# Designing a minibinder for the molybdopterin synthase sulfur carrier subunit

The target is the molybdopterin synthase sulfur carrier subunit from Alphaproteobacteria.

Target sequence: MRIRYFARIREQVGIAQEDVALPQNLSTIGDFVDWLEARGDNFARALADRNAVRVAVDQLHREHDEALDPKALEIALFPPMTGG

Starting binder: QNQQLKELDKLIDEFIKKVKKLVPGDDEDFEKAKKKMKKAAKKGLKKGSFKKLMYQLQYILLYELDLDDKELKKVSDAFKELMKKIRKVMKRQ

A model of the two together, with the target as the first chain:
């Protein structure tokens, strides 16, 4: 499964994309973001404000409380365009 | 609905013209972003969720143009104006 990082999040994480094996215990998009946040200091800084992190799964925007599709091929993280 | 779709298409055309002046990119990338944004807007009009459409359009723009943080900030005001106009179209019936 591929993770892509955009804009500010890419800059703070330090990479544009990576291939990962997801833990089997991730139920929601929010659980996935929590898992990423725990991976290191750059991830923690990039993802600290949950309201400033948007997620697309297989190119479709999803809310953090939505179930994570275990067959997802790509997850993208991006900031909102303007605060809100 | 057909009139609303035509208006949405026009708004997205005008928005992409503004974005071309603000950020670098190939014409092919701008055309692809435009087409995907129009397709998403048609789906958003049918579903009636303005917030979901706004996030989807932002994602398409970022993905297809590969915008960095500075470029995203440059287009931010134009995107806000687009979303205000789209909201008005979606409120009509």
């Amino acid at each position: 499964m591929r993770i892509r990082y955009f804009a500010r999040i890419r800059e703070q994480v330090g990479i544009a994309q990576e291939d990962v094996a997801l833990p089997q215990n991730l139920s929601t998009i929010g659980d996935f973001v929590d898992w990423l946040e725990a991976r290191g200091d750059n991830f923690a800084r990039a993802l600290a404000d949950r309201n400033a992190v948007r997620v697309a799964v297989d190119q479709l925007h999803r809310e953090h409380d939505e179930a994570l599709d275990p067959k997802a091929l790509e997850i993208a993280l991006f900031p909102p365009m303007t605060g809100g | 609905q057909n009139q609303q779709l035509k208006e949405l298409d026009k708004l997205i055309d005008e928005f992409i013209k503004k974005v071309k002046k603000l950020v670098p990119g190939d014409d092919e990338d701008f055309e692809k972003a435009k087409k995907k944004m129009k397709k998403a807007a048609k789906k958003g009009l049918k579903k009636g969720s303005f917030k979901k459409l706004m996030y989807q359009l932002q994602y398409i723009l970022l993905y297809e143009l590969d915008l960095d943080d500075k470029e995203l900030k440059k287009v931010s005001d134009a995107f806000k104006e687009l979303m205000k106009k789209i909201r008005k179209v979606m409120k009509r019936q």

Every structure and binding change described here comes from a computer model's assessment of predicted interfaces, not from measurement.

## Y to Q at position 59 and Y to K at position 63

The first design changes Y to Q at position 59 and Y to K at position 63, both in the binder's third helix. Predicted binding is far weaker than for the starting design, which remains the current lead.

Binder Y59 originally rests against the target's A56, Q59, A76 and F78. Binder Y63 lies against target R4, F6 and Q59, hydrogen bonding to R4 and Q59. With both rings gone, the model cannot place the binder reliably. Flexible polar chains probably suit this partly greasy surface poorly, though either replacement could be responsible.

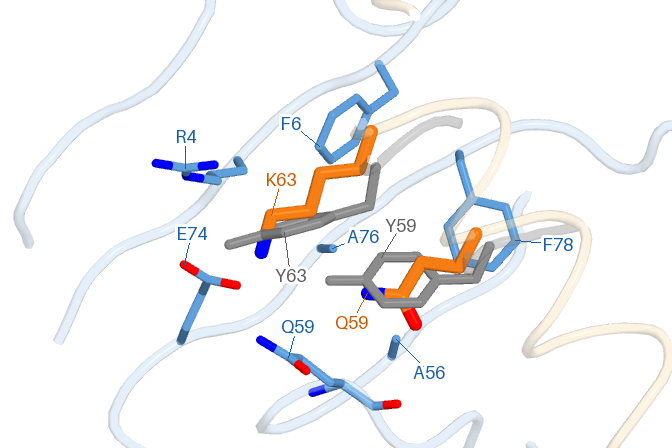
Y to Q at position 59 and Y to K at position 63 near target R4, F6, A56, Q59, E74, A76 and F78, with old side chains in gray, new ones in orange and target residues in blue. Only one of the repeated predictions is pictured each time, with dashes for its possible hydrogen bonds; only those that persist from model to model count as bonds in the text.

## Y to F at position 59

Changing only Y to F at position 59 scores far above the starting design, and this becomes the current lead.

The ring keeps the same target neighbors: A56, Q59, A76 and F78. Nearby, binder L62 now reaches target F6, and binder Y63 gains packing and a hydrogen bond with target E74. Burying a hydroxyl without a partner is costly, so removing it may let the helix settle better against this mostly nonpolar patch.

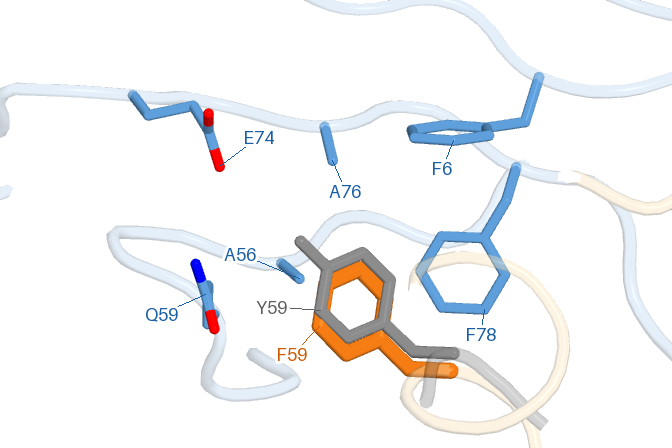
Y to F at position 59, with target F6, A56, Q59, E74, A76 and F78.

## F to N at position 59

Replacing F with N at position 59 is computed to be strongly unfavorable, so F stays.

The asparagine hydrogen bonds to the backbone of target Q59 but gives up the ring's packing. Binder K36 and Q56 also lose their hydrogen bonds to that target residue, and Q56 slips off target L60. Polar bonding here appears to be a poor substitute for covering the nonpolar patch.

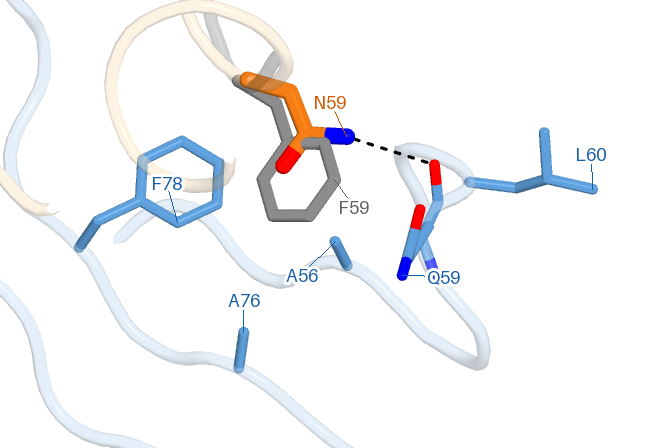
F to N at position 59, with target A56, Q59, L60, A76 and F78.

## Y to F at position 55 and K to G at position 73

With Y to F at position 55 and K to G at position 73, predicted binding is essentially unchanged. Neither is kept.

In the third helix, binder F55 leans on target R54 and H61 just as the tyrosine does, suggesting that the hydroxyl adds little. Position 73, in the fourth helix, has no lasting contact with the target in either form.

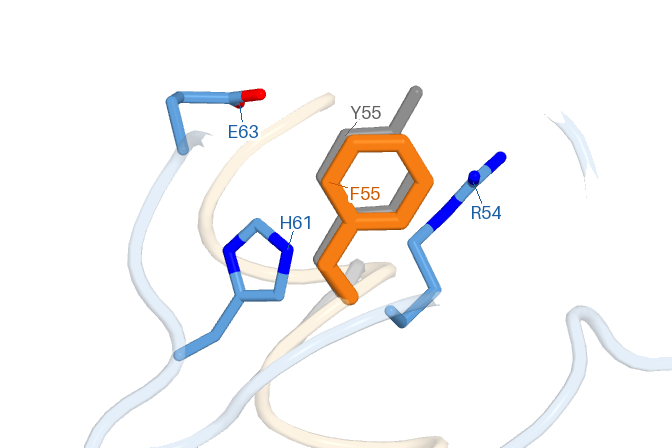
Y to F at position 55, with target R54, H61 and E63.

## D to P at position 26

A design with D to P at position 26 scores level with the current lead and is set aside.

Neither residue engages the target from this binder loop. Proline restricts the backbone, but the loop seems to tolerate it.

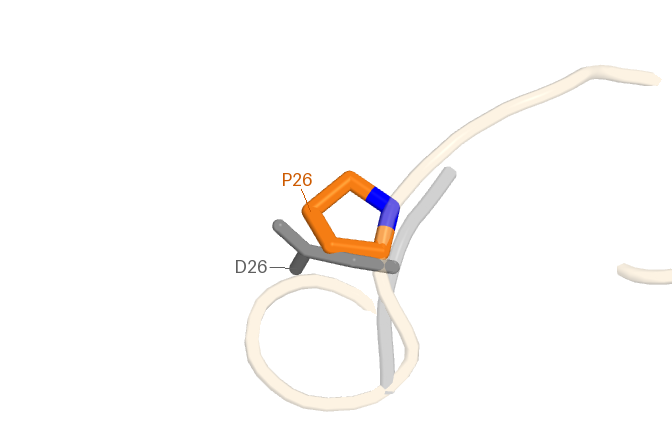
D to P at position 26, with no target residue near enough to show.

## L to I at position 62

Predicted binding is stronger with L to I at position 62, making this design the current lead.

Both side chains reach from the third helix to F6 and F78, aromatic residues on the target's strands. Isoleucine is just as greasy as leucine but branches closer to the backbone. That shape may fit the rings better, although the unchanged contacts do not explain the gain.

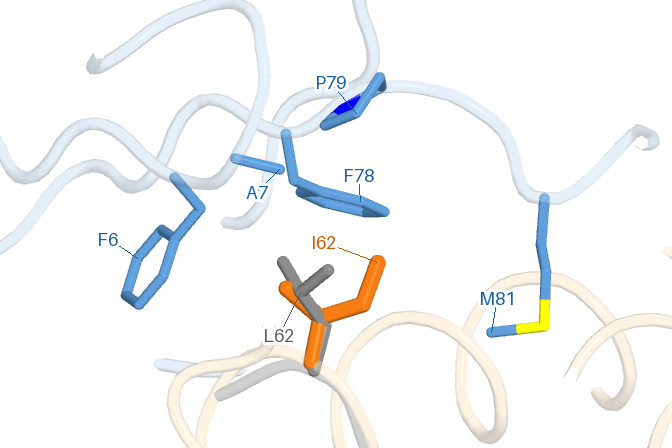
L to I at position 62, with target F6, A7, F78, P79 and M81.

## K to W at position 36 and L to V at position 72

Combining K to W at position 36 with L to V at position 72 leaves predicted binding about where it was, and the current lead stands.

In the binder's second helix, W36 trades lysine's hydrogen bond to target Q59 for packing against it. In the fourth, V72 sits against target M81, where leucine only grazes A7, P79 and M81. Binder L61 and I62 also meet M81, and binder Q58 bonds to target R54, yet these additions bring no net benefit.

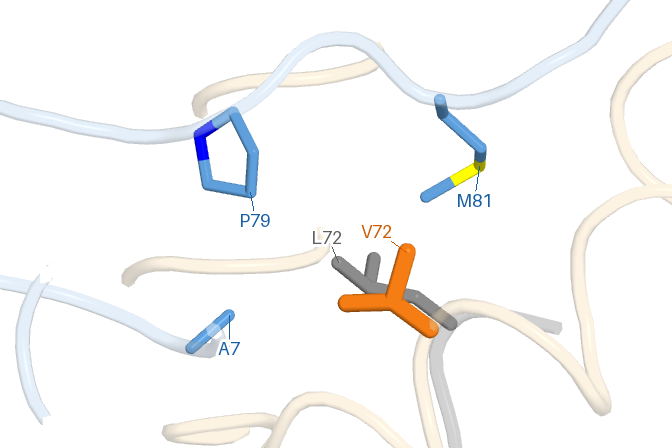
L to V at position 72, with target A7, P79 and M81.

## Q to R at position 56

The replacement of Q with R at position 56 scores far below the current lead and is dropped.

From the third helix, binder Q56 hydrogen bonds to the backbone of target Q59 and H61 while resting on L60. Arginine keeps only the bond to Q59, and binder K36 loses its own bond to that residue. Glutamine's compact amide can both donate and accept hydrogen bonds, which likely matches this target loop better than a long side chain that only donates.

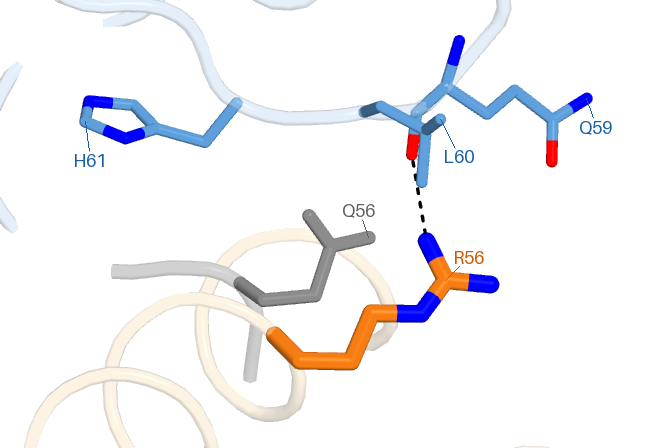
Q to R at position 56, with target Q59, L60 and H61.

## L to E at position 61 and I to P at position 62

Next come L to E at position 61 and I to P at position 62. Predicted binding is much weaker, and both are discarded.

In the current lead, binder L61 brushes target M81 while I62 covers target F6 and F78. The new design yields no trustworthy bound arrangement. Proline may disrupt the third helix, and glutamate may put a charge in greasy surroundings, but their effects cannot be separated.

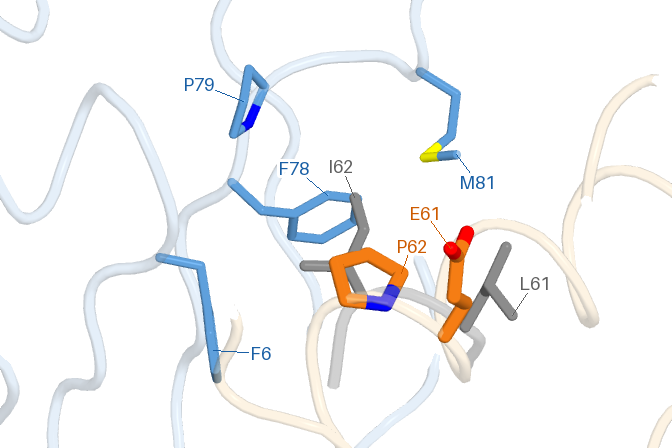
L to E at position 61 and I to P at position 62, with target F6, F78, P79 and M81.

## D to A at position 66 and S to G at position 76

Together, D to A at position 66 and S to G at position 76 are computed to be unfavorable, leaving the current lead in place.

Binder D66, in a loop, forms a salt bridge with target R10 that alanine cannot make. Binder S76 rests on target M81, whereas glycine only skims M81, T82 and G83 and may loosen the fourth helix. Either loss could account for the decline.

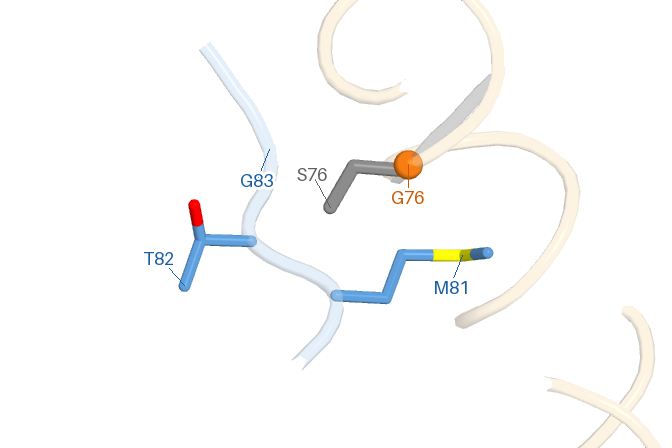
S to G at position 76, with target M81, T82 and G83.

## Y to D at position 63 and S to F at position 76

This design carries Y to D at position 63 and S to F at position 76. It scores below the current lead and goes no further.

Binder D63 forms a salt bridge with target R4 but abandons tyrosine's packing on R4, F6, Q59 and E74, along with its bonds to Q59 and E74. Binder F76 spreads across target M81, T82 and G83. Losing the tyrosine is a plausible cause, though the added ring may also contribute.

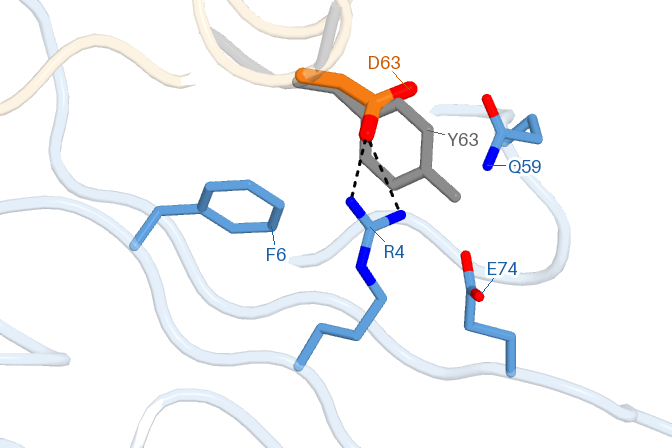
Y to D at position 63, with target R4, F6, Q59 and E74.

## K to F at position 51

Changing K to F at position 51 makes no real difference to predicted binding, so lysine remains.

This third-helix lysine only grazes target E63, and phenylalanine finds no stable partner. The position seems too peripheral for either charge or ring to matter.

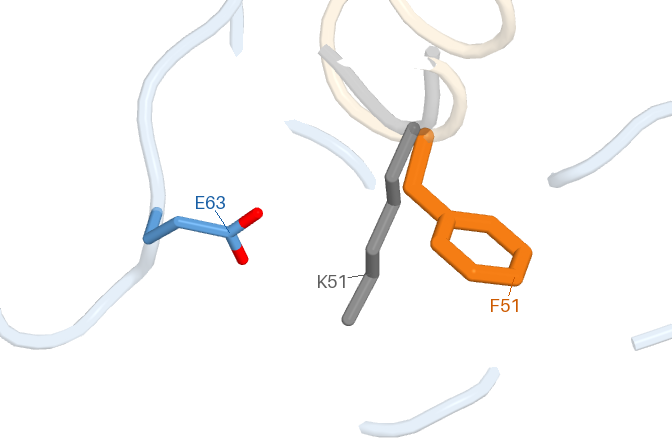
K to F at position 51, with target E63.

## K to Q at position 73 and F to W at position 79

The pairing of K to Q at position 73 and F to W at position 79 is computed to be neutral and is not adopted.

Binder position 73 again stays clear of the target. In the same helix, W79 contacts target M81 as phenylalanine does. Binder L61 gains contact with M81 while V75 loses it, so the larger ring may simply rearrange the packing.

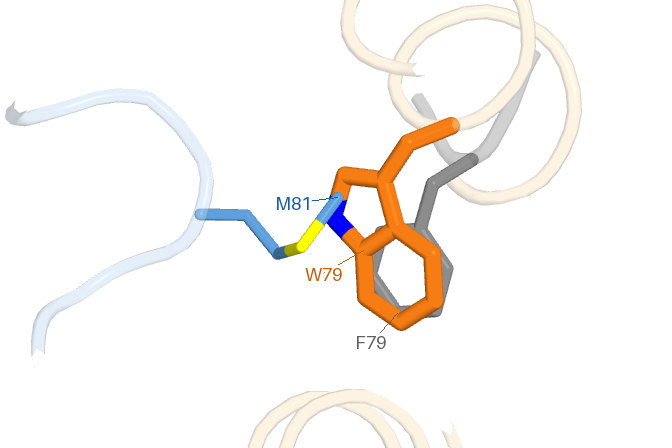
F to W at position 79, with target M81.

## D to A at position 69 and F to M at position 79

With D to A at position 69 and F to M at position 79, predicted binding is stronger. Both fourth-helix replacements enter the current lead.

Binder position 69 only brushes target A7, R8 and E11 before and after, but alanine removes a negative charge near E11. Binder M79 keeps the contact with target M81, which binder I62 now joins. Less repulsion or a more adaptable side chain could help, and neither is tested alone.

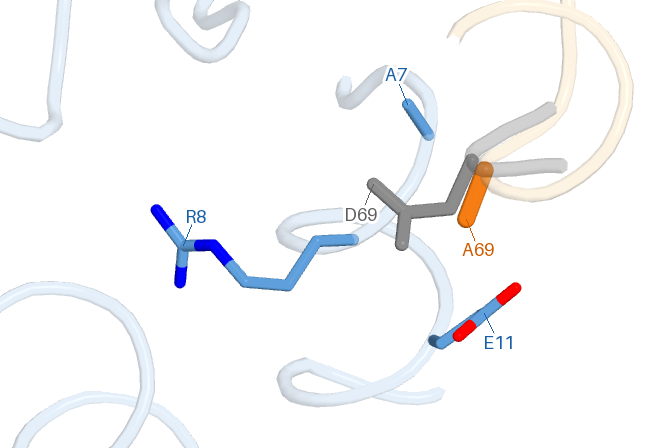
D to A at position 69, with target A7, R8 and E11.

## Y to M at position 63 and L to F at position 72

Predicted binding is weaker after Y to M at position 63 and L to F at position 72, and neither carries forward.

Binder M63 retains only target F6, giving up tyrosine's hydrogen bonds to R4, Q59 and E74. Binder F72 extends beyond target M81 to A7, P79 and P80, and new hydrogen bonds to the target backbone appear nearby. The lost polar network may outweigh these gains, although F72 could carry its own cost.

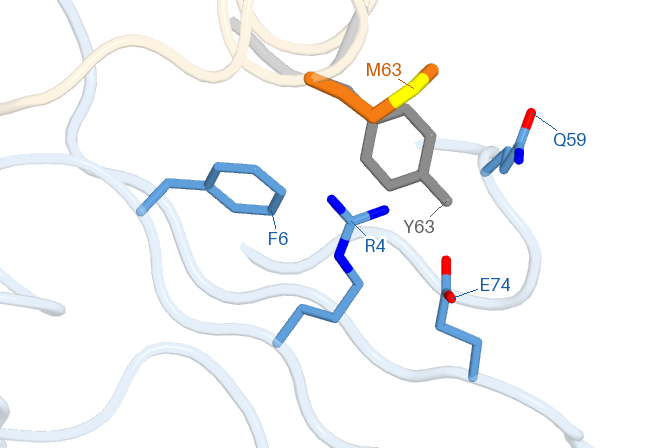
Y to M at position 63, with target R4, F6, Q59 and E74.

## Y to R at position 55

A replacement of Y with R at position 55 scores about the same as the current lead, which keeps its tyrosine.

Binder R55 still lies against target R54 and H61 and adds a salt bridge to target E63. It also brings a positive charge close to R54, so attraction and repulsion may cancel.

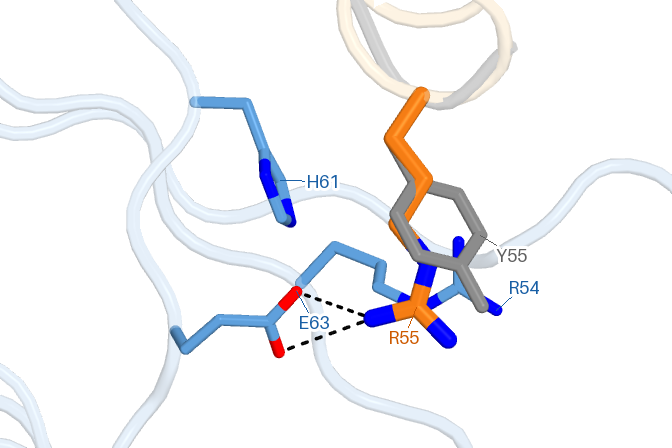
Y to R at position 55, with target R54, H61 and E63.

## The resulting design and what the target wants

The best design overall carries Y to F at position 59, L to I at position 62, D to A at position 69 and F to M at position 79. Its predicted binding is far stronger than the starting design's, with a confidently modelled interface.

Final binder: QNQQLKELDKLIDEFIKKVKKLVPGDDEDFEKAKKKMKKAAKKGLKKGSFKKLMYQLQFILIYELDLDAKELKKVSDAMKELMKKIRKVMKRQ

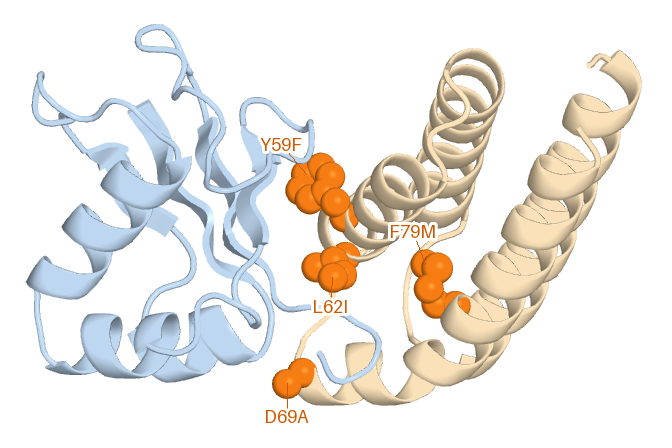
The whole final complex, with the target in pale blue, the binder in pale orange and side chains that differ from the start as orange spheres.

The predictions favor a third helix with nonpolar side chains facing the target's strands: phenylalanine at binder position 59 against target A56 and F78, and isoleucine at 62 against F6 and F78. Beside them, binder Q56 supplies an amide for the backbone of target Q59 and H61. Tyrosine also appears preferred at binder position 63, combining packing with bonds to target R4, Q59 and E74, though it is never replaced alone.

Around this center, the favored design surrounds target M81 with the binder's nonpolar L61, I62, L72, V75 and M79. It keeps acidic binder D66 opposite target R10 and has uncharged A69 near target E11, choices supported only by paired replacements. Binder positions 26, 51, 55 and 73 tolerate the changes tried.

The predictions argue against polar side chains at binder position 59, arginine at 56, and glutamate at 61 together with proline at 62. Extra contacts alone are a poor guide, since the clearest computed gains come from small changes to side chains already facing the target's nonpolar surface.